# Side-chain changes in a minibinder against a protein adenylyltransferase

The site on this protein adenylyltransferase posed a mixed chemical problem: nonpolar side chains lay among charged groups and exposed backbone, and a binder had to cover the former without stranding the latter. Structures were predicted and each effect was judged by comparing computed interface scores, so nothing here was measured.

Target sequence: MEMNKNNFKFKKTEIGLIPEDWEVVKYIKVLKKLKPILEREFKVSKIGLFGSVVRNEQSQDSDIDIIVEFSEPIGLKFVELAEFLEKKLGRKVDLVSSKGISPYIKPYIEKEVIYI

Starting binder: MSKKEKKEKIKLEKFLKFVKELLELFKKGEYEKAEEKLKENAEIFKDDKRIQRDIKFFADFGGNEEYIPELIEELKVQIKDLEEKLKKM

The predicted pose of the binder on its target:
Amino acid sequence: MEMNKNNFKFKKTEIGLIPEDWEVVKYIKVLKKLKPILEREFKVSKIGLFGSVVRNEQSQDSDIDIIVEFSEPIGLKFVELAEFLEKKLGRKVDLVSSKGISPYIKPYIEKEVIYI
Amino acid sequence: MSKKEKKEKIKLEKFLKFVKELLELFKKGEYEKAEEKLKENAEIFKDDKRIQRDIKFFADFGGNEEYIPELIEELKVQIKDLEEKLKKM
């Protein structure tokens, strides 16, 4: 859902309204398109964006922080998934599993994550 | 097989040995030793970005006791995948 206040377009997300012209919006659109492939080929059950990109604080050299959950063990495909996402998003990816995140840090990530 | 391919195969055999040792350490509940092995191999493989992603993936799971049973299953699948890859080389 988009809202147009003060001649700006907004995109509704799980963390609130964000301007449509933010870089993260294009990544959301790409990941939504890729979701069937991610589920089928990489066993991804849940995928989200977090970190500087969702706060629009990224530099040109910042990695895209992506959190994933898998429905089953994936073995060597973890590296393949990271490389696949880098190709599709056009930018380096810092890929983390939700199950590998420290319970002390996880609440802070959950406050800002945009799940696809 | 080229010299580059032989070097890559030797590296993957070394990595496979590490993953097998790591699996046994986690199965035995020797988590401190598992952490030490992870750190050692992060240094051994410091110039291989793909292996570094795998080591970080293992270290992230291994630092959260709740998910150690799932890490054990991941390591088993990793070993199976590595053995199949090496067989084709």
């Amino acid at each position: 859902m988009e809202m147009n206040k003060n001649n700006f377009k907004f995109k509704k997300t799980e963390i609130g309204l964000i301007p449509e012209d933010w870089e993260v919006v294009k990544y959301i659109k790409v990941l939504k398109k890729l979701k069937p492939i991610l589920e089928r080929e990489f066993k991804v059950s849940k995928i989200g964006l977090f970190g500087s990109v969702v706060r629009n604080e990224q530099s040109q050299d910042s990695d895209i922080d992506i959190i994933v959950e898998f429905s089953e063990p994936i073995g060597l495909k973890f590296v393949e998934l990271a490389e696949f996402l880098e190709k599709k998003l056009g930018r380096k990816v810092d890929l983390v599993s939700s199950k590998g995140i420290s319970p002390y840090i996880k609440p802070y990530i959950e406050k800002e994550v945009i799940y696809i | 097989m080229s010299k580059k391919e032989k070097k890559e195969k030797i590296k993957l055999e070394k990595f496979l040995k590490f993953v097998k040792e790591l699996l046994e350490l986690f199965k035995k509940g020797e988590y401190e030793k598992a952490e030490e092995k992870l750190k050692e191999n992060a240094e051994i493989f410091k110039d291989d970005k793909r292996i570094q992603r795998d080591i970080k993936f293992f270290a992230d799971f291994g630092g959260n006791e709740e998910y150690i049973p799932e890490l054990i299953e991941e390591l088993k699948v990793q070993i199976k995948d590595l053995e199949e890859k090496l067989k084709k080389m």

The 89-residue minibinder met the target through its third and fourth helices and the loop between them. Each mutant was built from, and compared with, the best binder so far, called the parent sequence.

## 1. Arg50Pro and Phe57Lys

Changing arginine 50 to proline and phenylalanine 57 to lysine made the modelled interface deteriorate sharply, leaving no reliable placement. In helix 3, Arg50 had formed a salt bridge with target Glu83, and Phe57 had rested against target Phe70, Phe78 and Ser97. Proline disrupts helices and lysine brings charge to an aromatic patch, so either could have been responsible.

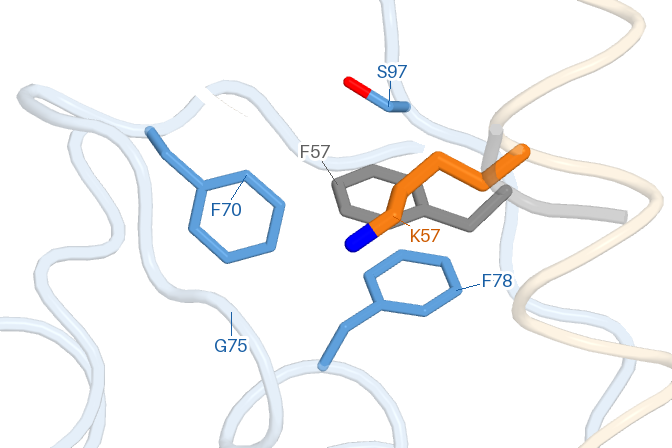
Phe57Lys near target Phe70, Phe78 and Ser97, with the old side chain gray, the new one orange and target residues blue. Each close-up shows one of several predicted models, with close polar atoms joined by dashes; the description keeps to bonds found in a majority of the models.

## 2. Glu74Val

Changing glutamate 74 to valine, in helix 4, was predicted to be severely damaging. The glutamate had lain against target Pro73 and hydrogen-bonded to the backbone of target Ile74 and Gly75. Valine's side chain cannot form such bonds, which probably explained why its complex was uncertain.

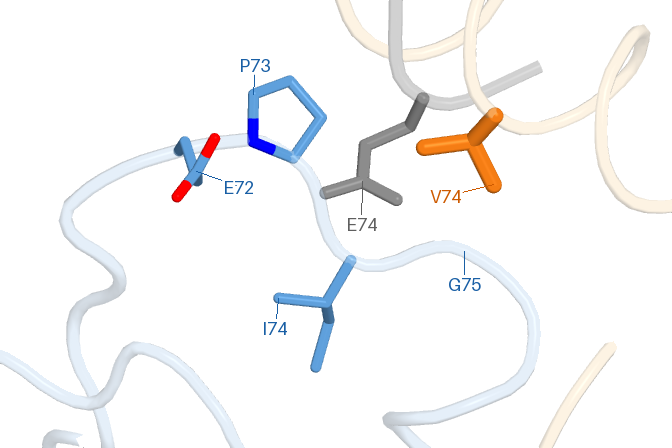
Glu74Val beside target Pro73, Ile74 and Gly75.

## 3. Asp81Ser

With aspartate 81 changed to serine, predicted binding was much weaker. This helix 4 aspartate had touched target Leu76 and hydrogen-bonded to its backbone. The mutant could not be positioned reliably, perhaps because serine was too short to reach.

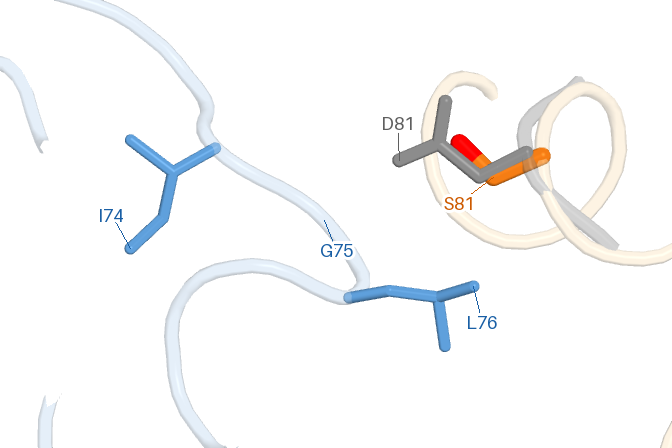
Asp81Ser beside target Gly75 and Leu76.

## 4. Asp81His

Changing aspartate 81 to histidine was predicted to be tolerated, scoring about level with the parent sequence, which was retained. Histidine preserved both interactions with target Leu76, although binder Phe57 lost touch with target Phe70. Reach therefore seemed more important here than negative charge.

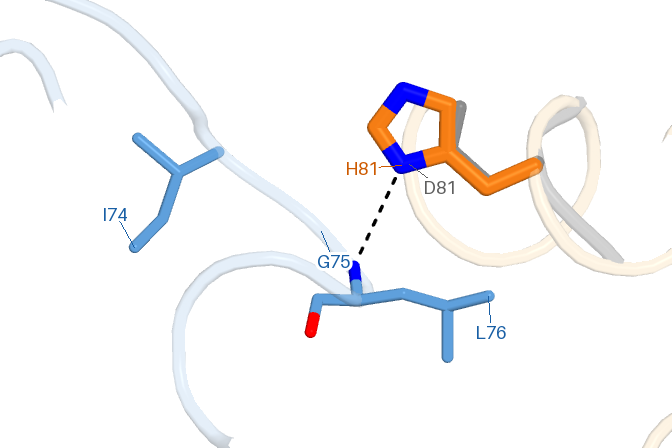
Asp81His beside target Gly75 and Leu76.

## 5. Asp60Glu

The mutant changing aspartate 60 to glutamate underperformed in silico and lacked a dependable binding geometry. Asp60, in helix 3, had sat against target Gly100. The charge was unchanged, so the extra methylene may have crowded this close approach to the backbone.

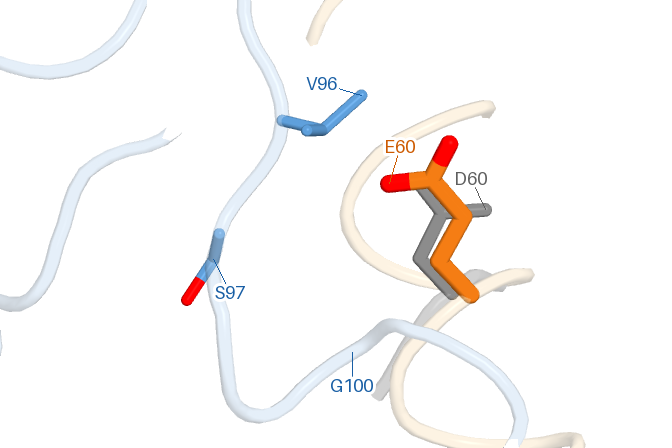
Asp60Glu near target Val96, Ser97 and Gly100.

## 6. Gln78Ile

Changing glutamine 78 to isoleucine improved the modelled interface, and this mutant became the parent sequence. Both side chains reached from helix 4 to target Gly75 and Leu76, and a hydrocarbon plausibly suited the leucine better than an amide did. Binder Phe57 again lost contact with target Phe70, suggesting that this contact was dispensable.

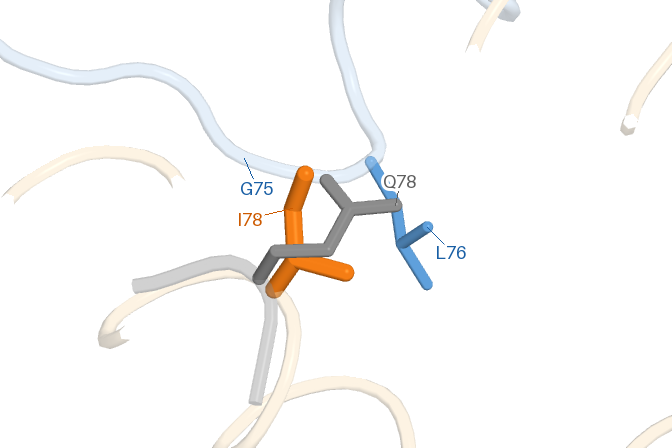
Gln78Ile beside target Gly75 and Leu76.

## 7. Glu74Lys and Val77Ser

Changing glutamate 74 to lysine and valine 77 to serine gave a far inferior score and no trustworthy complex. Lysine offers hydrogen-bond donors where the carboxylate had presumably accepted bonds from the target backbone. Serine also reduced the nonpolar surface that Val77, a turn further along helix 4, had presented to target Gly75.

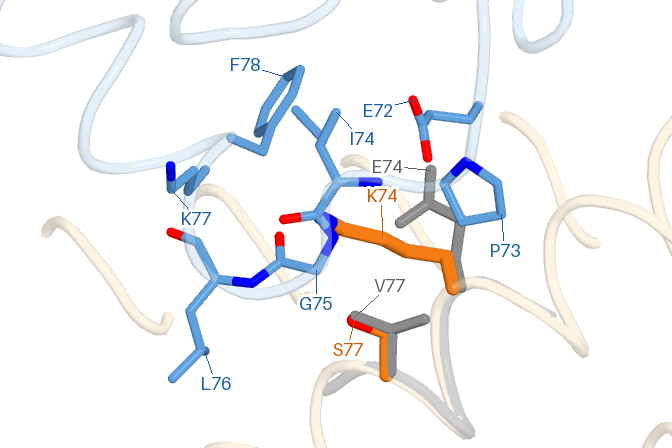
Glu74Lys and Val77Ser, overlaid on the parent's pose, near target Pro73, Ile74 and Gly75.

## 8. Glu74Tyr and Val77Ala

Predicted binding was much weaker after changing glutamate 74 to tyrosine and valine 77 to alanine. The placement was uncertain, but a bulky phenol seemed a poor substitute for a carboxylate at the backbone of target Ile74 and Gly75. Alanine may have added to the loss by covering less of that glycine.

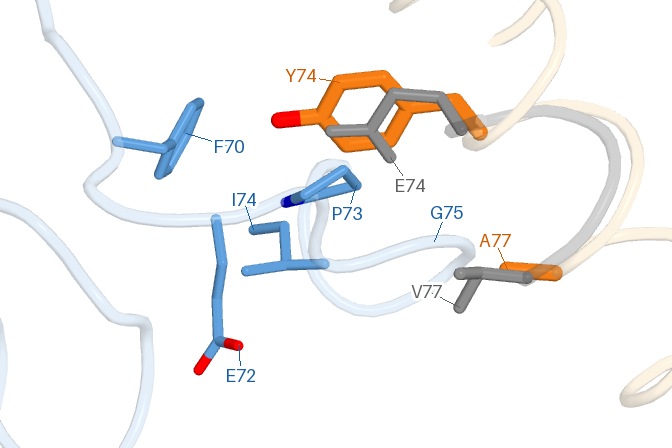
Glu74Tyr and Val77Ala near target Pro73, Ile74 and Gly75.

## 9. Lys56Tyr and Phe61Asn

The mutant changing lysine 56 to tyrosine and phenylalanine 61 to asparagine underperformed badly in silico, with no convincing docked arrangement. Tyrosine could not reproduce the salt bridge from Lys56 to target Asp94. Asparagine put a small polar group where Phe61 had covered target Ser97 and Lys99. The effects of these helix 3 changes could not be separated.

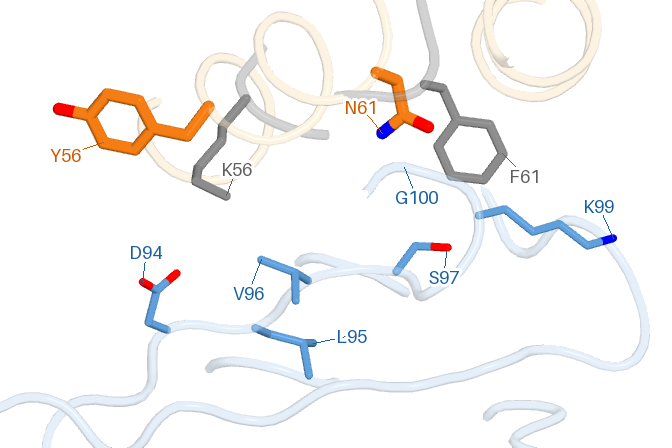
Phe61Asn and Lys56Tyr near target Asp94, Ser97 and Lys99.

## 10. Asp54Glu and Glu70Gly

Changing aspartate 54 to glutamate and glutamate 70 to glycine made the modelled interface deteriorate. In helix 3, Asp54 had only grazed target Leu76 and Val79, whereas glutamate settled against that valine. In helix 4, glycine gave up the salt bridge to target Lys99 and made no lasting contact. That loss, with glycine's low helix propensity, may have outweighed any gain.

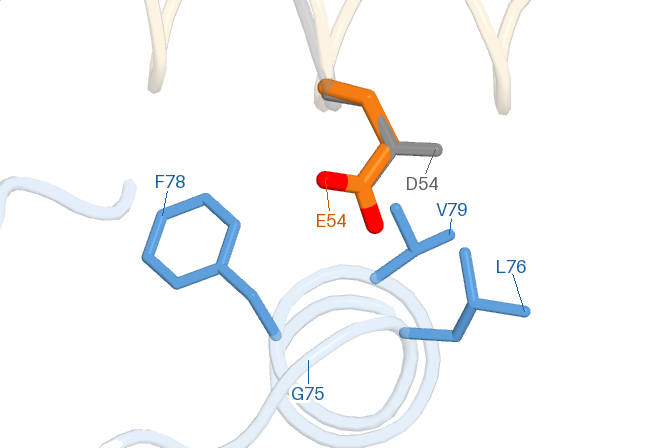
Asp54Glu near target Leu76 and Val79.

## 11. Phe57Leu and Glu74Asp

Changing phenylalanine 57 to leucine and glutamate 74 to aspartate was predicted to be highly damaging, and the binder's position became doubtful. Leucine offered no ring to target Phe78, while aspartate may have fallen short of the backbone at target Ile74 and Gly75. Neither conservative change could be blamed alone.

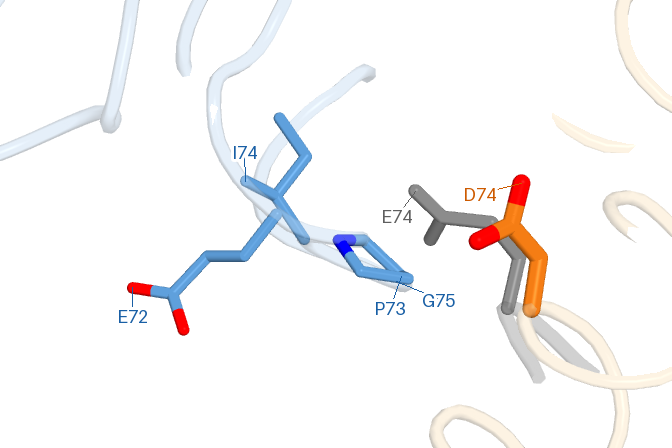
Glu74Asp beside target Pro73, Ile74 and Gly75.

## 12. Arg50His and Glu74Arg

Changing arginine 50 to histidine and glutamate 74 to arginine produced a mutant far inferior by the score, without a credible pose. Histidine, shorter and mostly neutral, was unlikely to maintain the salt bridge to target Glu83. Arginine, like lysine earlier, supplied no acceptor for the backbone of target Ile74 and Gly75.

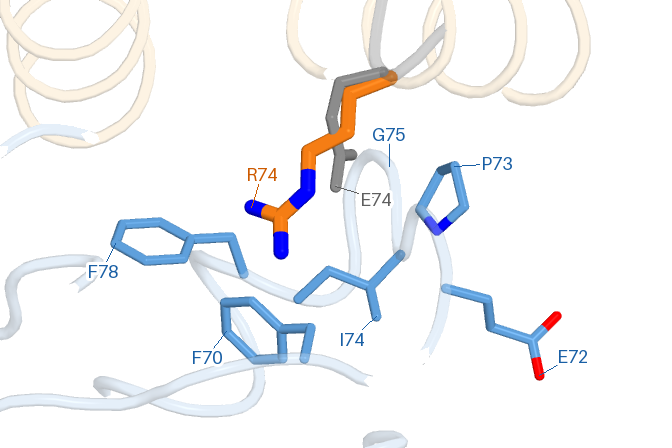
Glu74Arg, overlaid on the parent's pose, near target Pro73, Ile74 and Gly75.

## 13. Glu70Asp and Ile79Val

With glutamate 70 changed to aspartate and isoleucine 79 to valine, the mutant outperformed the parent sequence in silico and replaced it. Aspartate kept the contact and salt bridge with target Lys99, while position 79 in helix 4 had no persistent target contact before or after. Binder Asp81 lost its hydrogen bond to target Leu76. The contacts did not explain the gain.

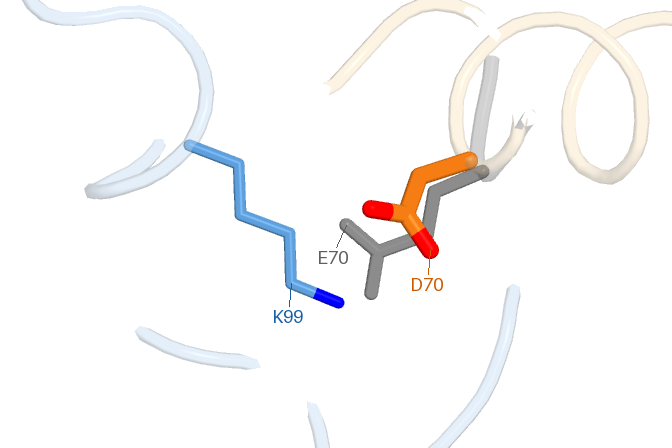
Glu70Asp beside target Lys99.

## 14. Asp60Ala and Phe61Val

The modelled interface deteriorated greatly on changing aspartate 60 to alanine and phenylalanine 61 to valine. Alanine still touched target Gly100, but valine met that glycine instead of target Ser97 and Lys99, possibly being too small to span them. Alanine also removed a negative charge. New contacts, from binder Phe57 to target Ser97 and from binder Asp81 to the target's Leu76 backbone, did not compensate.

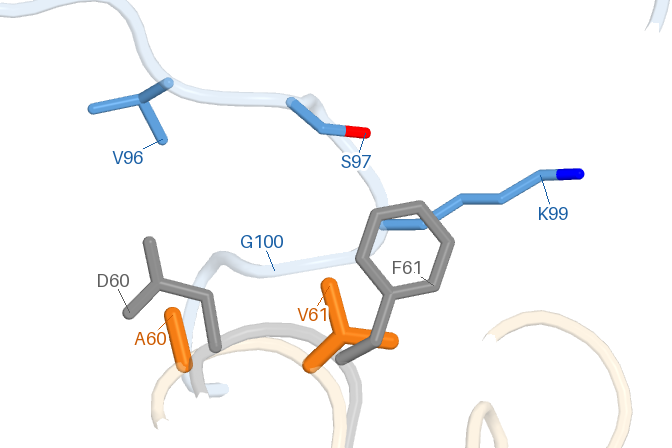
Phe61Val and Asp60Ala near target Ser97, Lys99 and Gly100.

## 15. Phe57Val

Changing phenylalanine 57 to valine left predicted binding much weaker. Valine still touched target Phe78, so the contact partner alone did not account for the drop. Reduced buried area and lost ring-to-ring packing were plausible causes, consistent with the lysine and leucine mutants.

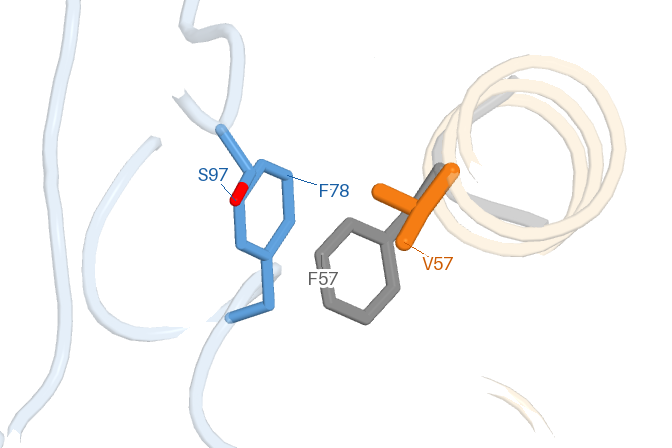
Phe57Val beside target Phe78 and Ser97.

## 16. Phe61Ile

Changing phenylalanine 61 to isoleucine was predicted to be strongly advantageous, and the change was kept. Isoleucine retained the contacts with target Ser97 and Lys99. Binder Phe57 regained target Ser97, and Asn64, in the binder's loop, gained hydrogen bonds to the backbone of target Lys99 and Ile101. Isoleucine may have let its neighbours seat more closely while retaining a reach that valine lacked.

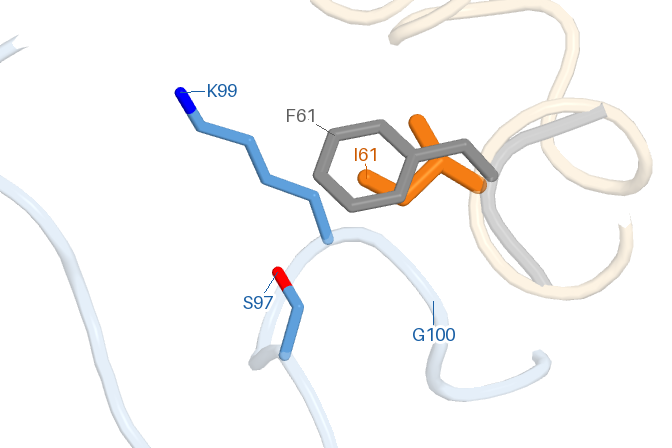
Phe61Ile beside target Ser97, Lys99 and Gly100.

## The resulting binder and the site's preferences

The best design was mutant 16, carrying Phe61Ile, Glu70Asp, Gln78Ile and Ile79Val. It was far superior to the starting binder by the score, and its interface was predicted with confidence.

Final binder: MSKKEKKEKIKLEKFLKFVKELLELFKKGEYEKAEEKLKENAEIFKDDKRIQRDIKFFADIGGNEEYIPDLIEELKVIVKDLEEKLKKM

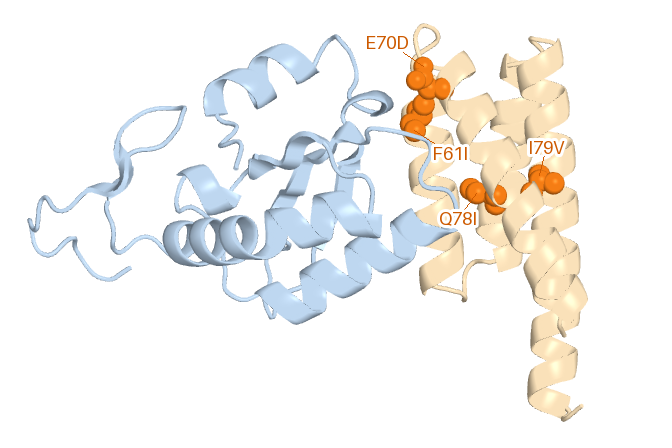
The final complex, with the target pale blue, the binder pale orange and side chains differing from the start as orange spheres.

On the binder's helix 3, the predictions favored an aromatic ring at 57 against target Phe78, isoleucine at 61 against target Ser97 and Lys99, and aspartate over glutamate at 60. On helix 4, they favored glutamate at 74 for the backbone of target Ile74 and Gly75, isoleucine at 78, and a side chain at 81, aspartate or histidine, able to reach target Leu76.

Salt bridges linked binder Arg50, Arg53, Lys56 and Asp70 to target Glu83, Glu86, Asp94 and Lys99, respectively. None of these positions was changed alone, so their support was less direct, as was that for binder Asn64, Tyr67, Val77 and Leu82.

The predictions most clearly disfavored replacing binder Glu74, shrinking Phe57 and putting serine at 81. Mutants with valine or asparagine at 61, or with a salt-bridging charge removed, also scored poorly, though always alongside another change.